Side-chain swaps in an antibody against a fungal TUDOR domain protein

The starting design is an antibody Fv whose heavy chain (HC) and light chain (LC) sit across strands and loops of its target, the hypervirulence associated protein TUDOR domain-containing protein from Dikarya.

Target: MCDNKVTDKHENVINPGDYVGTKIRGGMHEGHVEEIIMDQKRAEEVAVKNPPKVRFKNKNGKMVAHNPSTLEINDTQ

Starting design: VH: QVQLVQSGAEVKKPGASVKVSCKASGYTFTSYYMHWVRQAPGQGLEWMGRINPENGIAKYAPRLQDRVTMTRDTSTSTVYMELSSLRSEDTAVYYCARGQPGTGILYWGQGTTVTVSS VL: DVVMTQSPLSLPVTLGQPASISCKSSQSLLNAFGDNALHWFQQRPGQSPRRLIYKASNRDSGVPDRFSGSGSGTDFTLKISRVEAEDVGVYYCMQSLKIQRTFGQGTRLEIK

Every structure and outcome here is a computed prediction, not a measurement. Numbering runs sequentially along each chain rather than by an antibody scheme. Binder residues are marked HC or LC, and unmarked residues belong to the target.

HC Arg50, HC Lys59 and LC Arg101 face the acidic pair Asp18 and Asp75. HC Ile57 rests on Asn15, while LC Phe33 lies over the strands. Each step alters the incumbent, the best design so far.

Problem: HC Tyr33 rests against Asp75 and Gln77, and LC Arg101 holds Asp75 by a salt bridge and a hydrogen bond to its backbone. Are HC Y33L and LC R101P together likely to harm binding?

Solution: Yes, they are predicted to be harmful, and the start remains the incumbent. The variant cannot be placed reliably on the target. Proline restricts the backbone and may distort its loop, but this step cannot separate the two swaps.

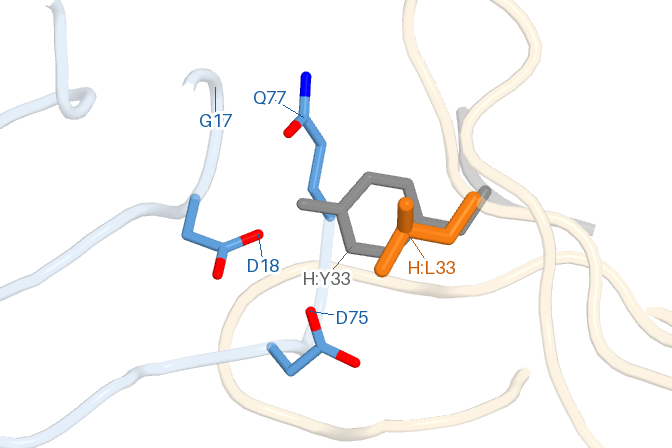
HC Y33L, overlaid on the earlier design's pose, with the old side chain gray, the new one orange, and target Gly17, Asp18, Asp75 and Gln77 blue. These views use one predicted model apiece and draw its polar contacts as dashes; the description keeps to bonds found in a majority of the models.

Problem: HC Lys59 forms a salt bridge with Asp18, hydrogen-bonds to the Val13 backbone and touches Asn15. Is HC K59N harmful or helpful to the complex?

Solution: Harmful, by prediction, so lysine stays. No dependable pose emerges. Asparagine is shorter and uncharged, so it probably cannot replace lysine's links to the target.

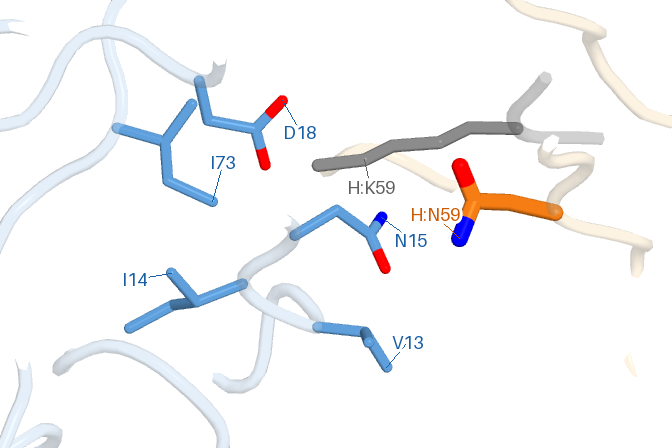
HC K59N with target Val13, Asn15 and Asp18.

Problem: LC Ala32 sits against Glu72 and hydrogen-bonds to it through its own backbone. Is the LC A32R variant a weaker or stronger partner?

Solution: Weaker, the prediction suggests, and alanine is kept. The variant's placement is too uncertain to read contacts from. Although arginine complements glutamate in charge, it may be too bulky for so close an approach.

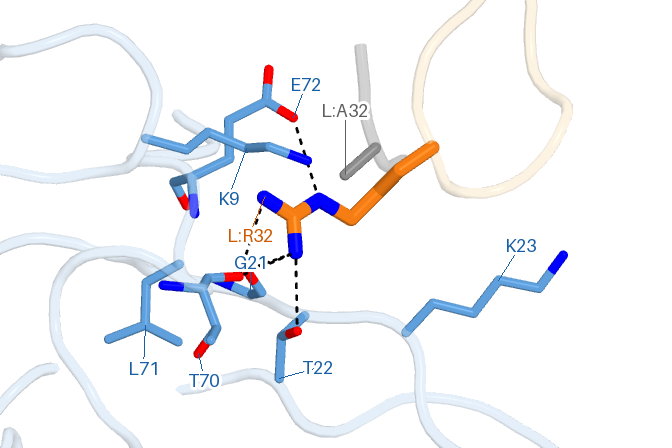
LC A32R with target Lys23, Thr70, Leu71 and Glu72.

Problem: HC Asn52 only grazes Gly17. Is binding up, down or flat after HC N52T?

Solution: Flat, as computed, and the incumbent stands. Threonine makes no lasting contact with the target, which suggests that this peripheral position has little to lose.

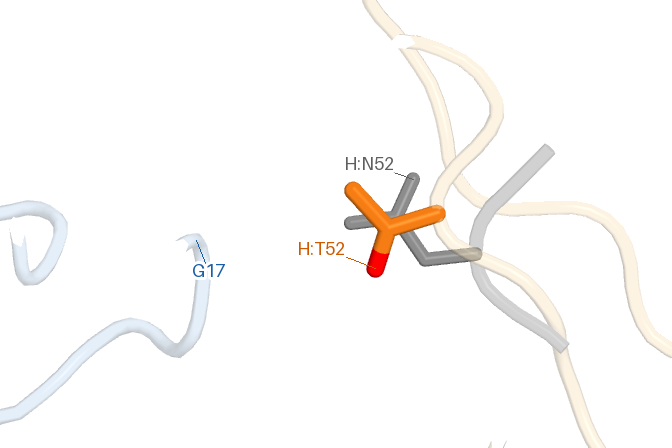
HC N52T with target Gly17.

Problem: LC Ile99 nestles against Asn12 and Ile73. Is LC I99V likely to harm binding?

Solution: No, it is predicted to be beneficial, and it joins the incumbent. Valine keeps those neighbors and also meets Asp75. It is branched like isoleucine but one carbon smaller, which may let the loop settle closer.

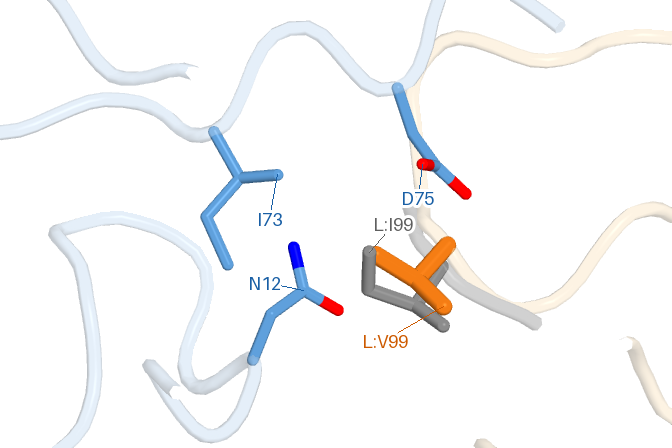
LC I99V with target Asn12, Ile73 and Asp75.

Problem: In this incumbent, HC Tyr33 leans on Gln77 and makes a backbone hydrogen bond to it. Is HC Y33L alone harmful or helpful?

Solution: Neither; the modelled effect is roughly neutral, and the swap is not adopted. Leucine preserves both interactions, though LC Val99 loses touch with Asp75. The aromatic ring seems dispensable, which points suspicion at the proline in the first step.

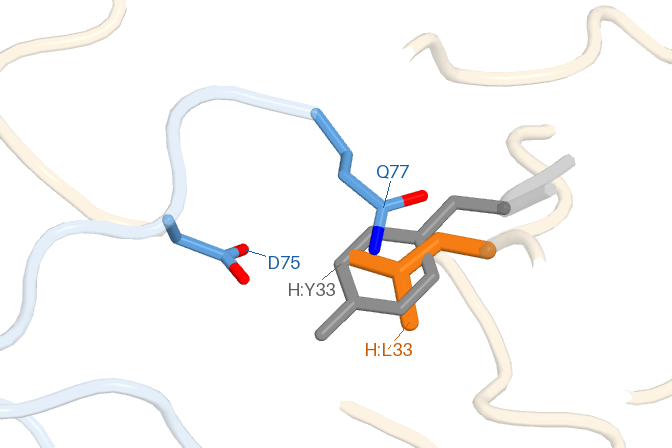
HC Y33L with target Asp75 and Gln77.

Problem: HC Ile57 lies against Asn15. Does HC I57S make a weaker or stronger partner?

Solution: Weaker, according to the prediction, so isoleucine remains. Serine has no stable hold on the target, HC Arg50 loses its bridge to Asp18, and LC Val99 leaves Asp75. New contacts elsewhere with His10 and Thr76 do not compensate. Serine is probably too small to support this side of the interface.

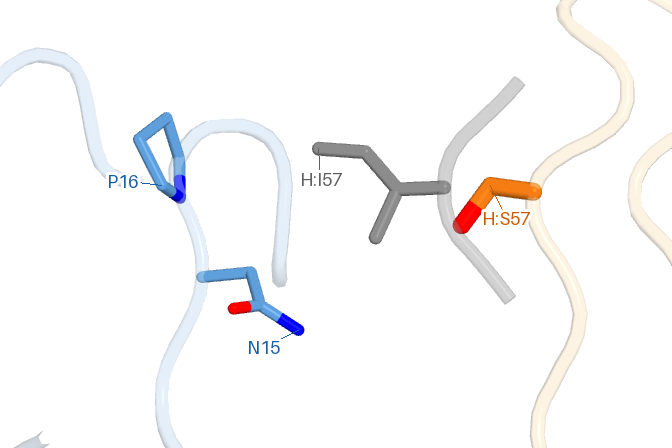
HC I57S with target Asn15 and Pro16.

Problem: HC I57L replaces the same isoleucine beside Asn15 with its isomer. Does binding go up, down or stay flat?

Solution: Down, as modelled, and the incumbent is unchanged. Leucine also fails to keep a steady contact, and LC Val99 slips off Ile73 and Asp75. Hydrophobic bulk alone seems insufficient, and the fit may depend on isoleucine's branch next to the backbone.

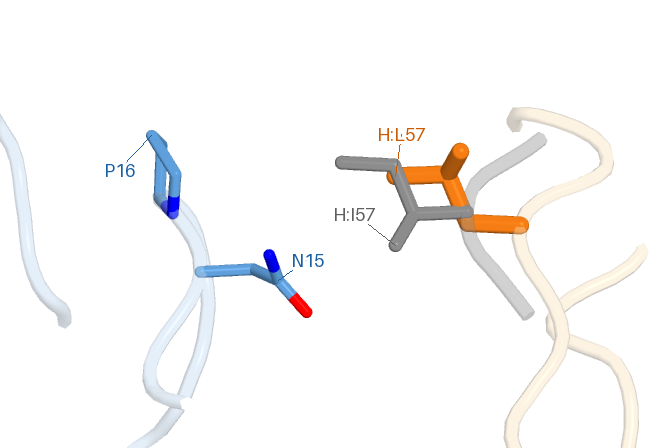
HC I57L with target Asn15 and Pro16.

Problem: LC Phe33 covers Tyr19, Gly21, Met28, Glu30 and Asn74. Is LC F33W likely to be harmful?

Solution: No, a benefit is predicted, and the swap is carried forward with LC I99V. Tryptophan extends the covered patch to Val20 and Glu72 and hydrogen-bonds to Glu30. Its broader ring probably suits the open surface over Gly21, and its ring NH offers a donor that phenylalanine lacks.

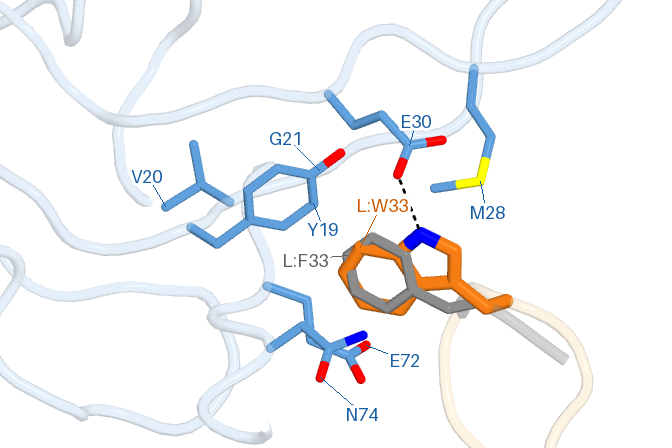
LC F33W with target Tyr19, Val20, Gly21, Met28, Glu30, Glu72 and Asn74.

Problem: HC Gly99 has only a glancing contact with Gln77. Is HC G99V harmful or helpful to the complex?

Solution: Neither, by computation, so glycine stays. Valine meets Thr76, and HC Tyr33 gains a hydrogen bond to the Gly17 backbone. However, HC Gly102 loses its bond to Thr76, and LC Val99 and LC Arg101 lose their packing against Asp75. The gains and losses plausibly cancel.

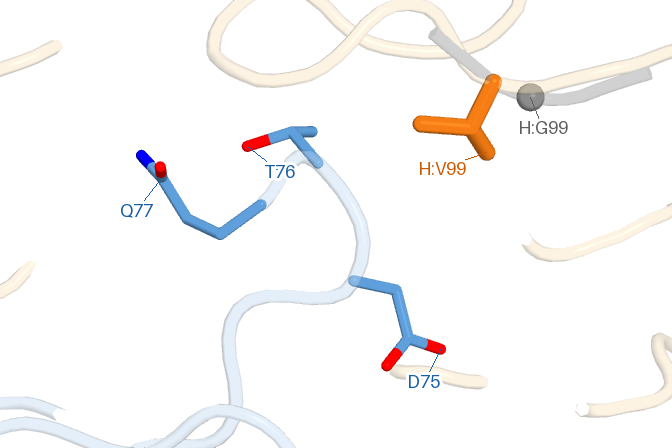
HC G99V with target Asp75, Thr76 and Gln77.

Problem: HC Arg50 forms salt bridges with Asp18 and Asp75, while LC Arg101 grips the side chain and backbone of Asp75. Is the variant with HC R50K and LC R101D a weaker or stronger partner?

Solution: Far weaker, as predicted, and neither swap is kept. Lysine bridges only to Asp75, the new aspartate puts a negative charge beside that same acid, and LC Val99 loses Ile73. Repulsion and the missing Asp18 bridge probably both matter, though their shares are unknown.

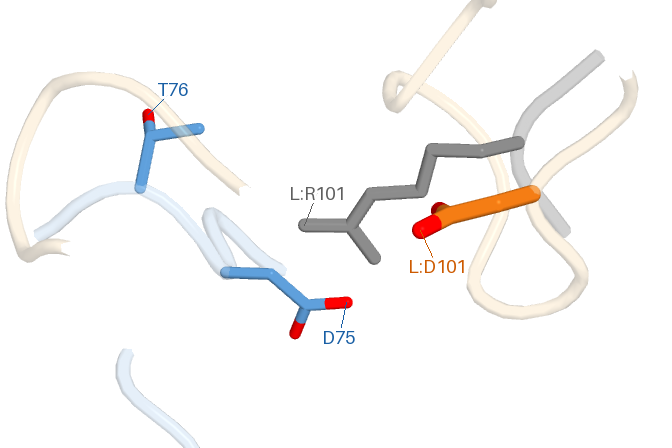
LC R101D with target Asp75 and Thr76.

Problem: HC Tyr33 touches Asp75 and Gln77, sharing a backbone hydrogen bond with the latter, and LC Arg101 still pairs with Asp75. Up, down or flat: binding after HC Y33L with LC R101Q?

Solution: Up, in the prediction, and both swaps enter the incumbent. Leucine rests on Asp75 without holding Gln77, and glutamine merely brushes Asp75. HC Gly102 loses a hydrogen bond to Thr76, and LC Val99 parts from Asp75. These contacts do not explain the gain. HC Y33L was neutral in an earlier incumbent, but glutamine is untested alone, so the credit belongs to the pair.

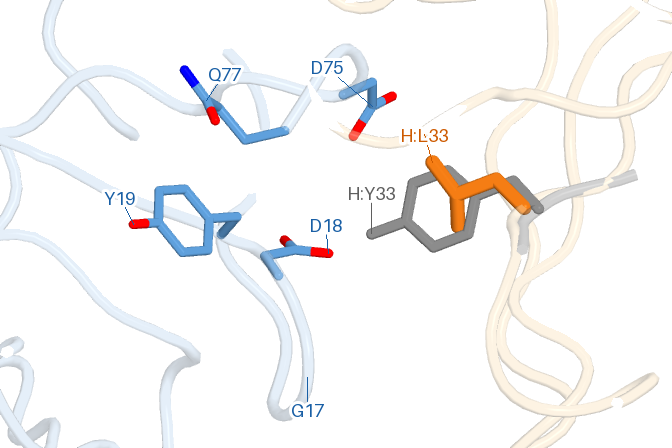
HC Y33L with target Asp18, Tyr19, Asp75 and Gln77.

Problem: HC Thr103 bonds backbone to backbone with Thr76, and LC Leu97 presses against His10. Are HC T103N and LC L97G together likely to harm binding?

Solution: Yes, harm is predicted, and both are set aside. Asparagine retains the backbone bond, while glycine only skims His10 and Glu72. Lost packing and a looser LC loop are plausible causes, although neither swap is isolated.

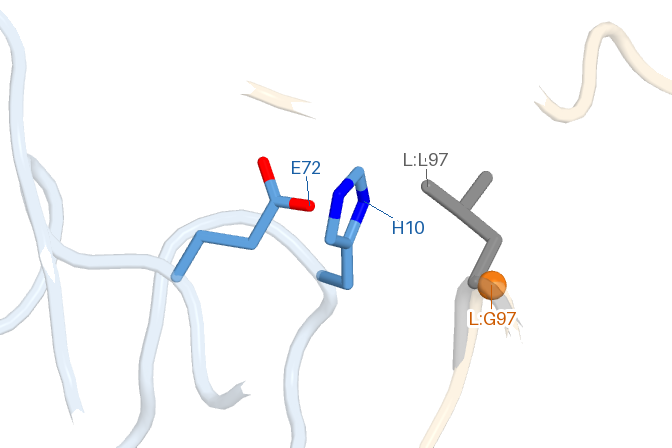
LC L97G with target His10 and Glu72.

Problem: HC Lys59 still links the Val13 backbone and the charge of Asp18. Is HC K59L harmful or helpful?

Solution: Harmful, as computed, so lysine is retained. Leucine makes only faint contact with Val13 and Asn15, and its side chain can supply neither polar link. Together with the asparagine result, this suggests a need for reach and positive charge.

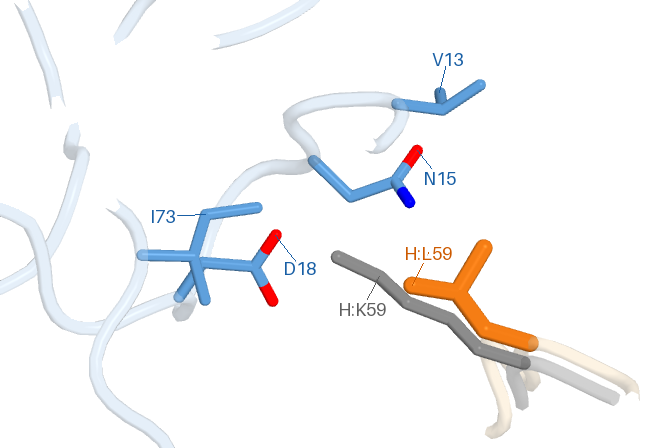
HC K59L with target Val13, Asn15, Asp18 and Ile73.

Problem: HC Gly104 scarcely reaches Thr76. Is the HC G104D variant a weaker or stronger partner?

Solution: Weaker, the modelling suggests, and the incumbent holds. Aspartate lies against Thr76, but the backbone bond between HC Thr103 and Thr76 disappears. The added side chain may shift the loop, and its charge may be unwelcome near the target's acidic tail.

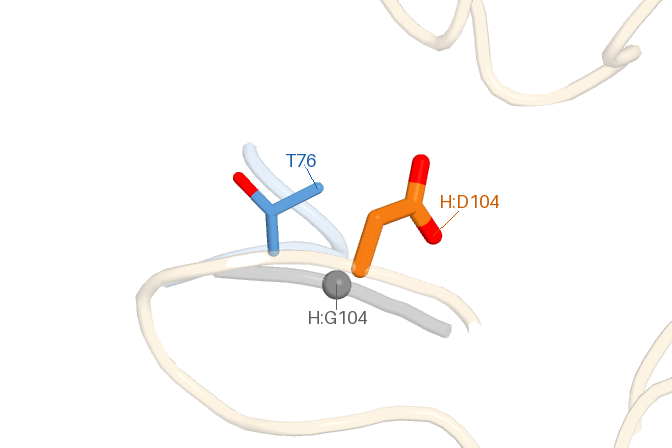
HC G104D with target Thr76.

The best design overall comes from step 12 and carries HC Y33L, LC F33W, LC I99V and LC R101Q. It is predicted to be a far better partner than the start, and its interface is modelled with confidence.

Final design: VH: QVQLVQSGAEVKKPGASVKVSCKASGYTFTSYLMHWVRQAPGQGLEWMGRINPENGIAKYAPRLQDRVTMTRDTSTSTVYMELSSLRSEDTAVYYCARGQPGTGILYWGQGTTVTVSS VL: DVVMTQSPLSLPVTLGQPASISCKSSQSLLNAWGDNALHWFQQRPGQSPRRLIYKASNRDSGVPDRFSGSGSGTDFTLKISRVEAEDVGVYYCMQSLKVQQTFGQGTRLEIK

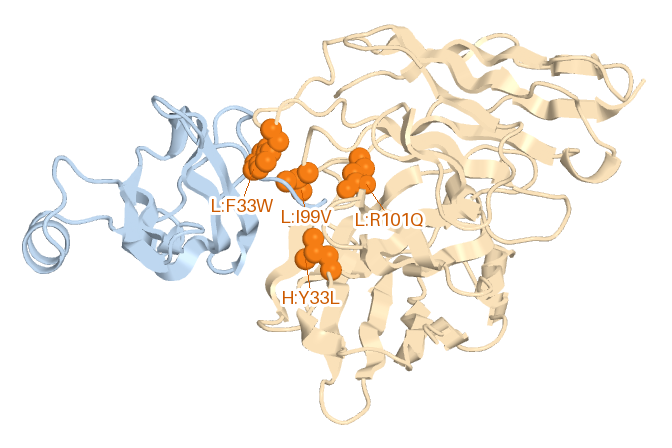
The whole final complex, with the target pale blue, the binder pale orange and the side chains that differ from the start as orange spheres.

Against this target, the predictions favor a broad aromatic with a hydrogen-bond donor, LC Trp33, over the strands around Gly21 and Glu30. They favor long, positive side chains at HC Arg50 and HC Lys59, both reaching Asp18 and the arginine also reaching Asp75. A further positive charge at Asp75 appears unnecessary, since LC Gln101 with HC Leu33 is preferred. Elsewhere shape seems to govern, with HC Ile57 on Asn15, compact LC Val99 on Asn12 and Ile73, and small LC Ala32 beside Glu72. LC Leu97 against His10 is probably worth keeping, as are the backbone bonds from HC Gly102 and HC Thr103 to Thr76.

The predictions disfavor removing the charge of HC Lys59, shrinking or reshaping HC Ile57, and putting arginine in place of LC Ala32. They also argue against acidic side chains near Asp75 and Thr76 and, less certainly, against proline at LC position 101.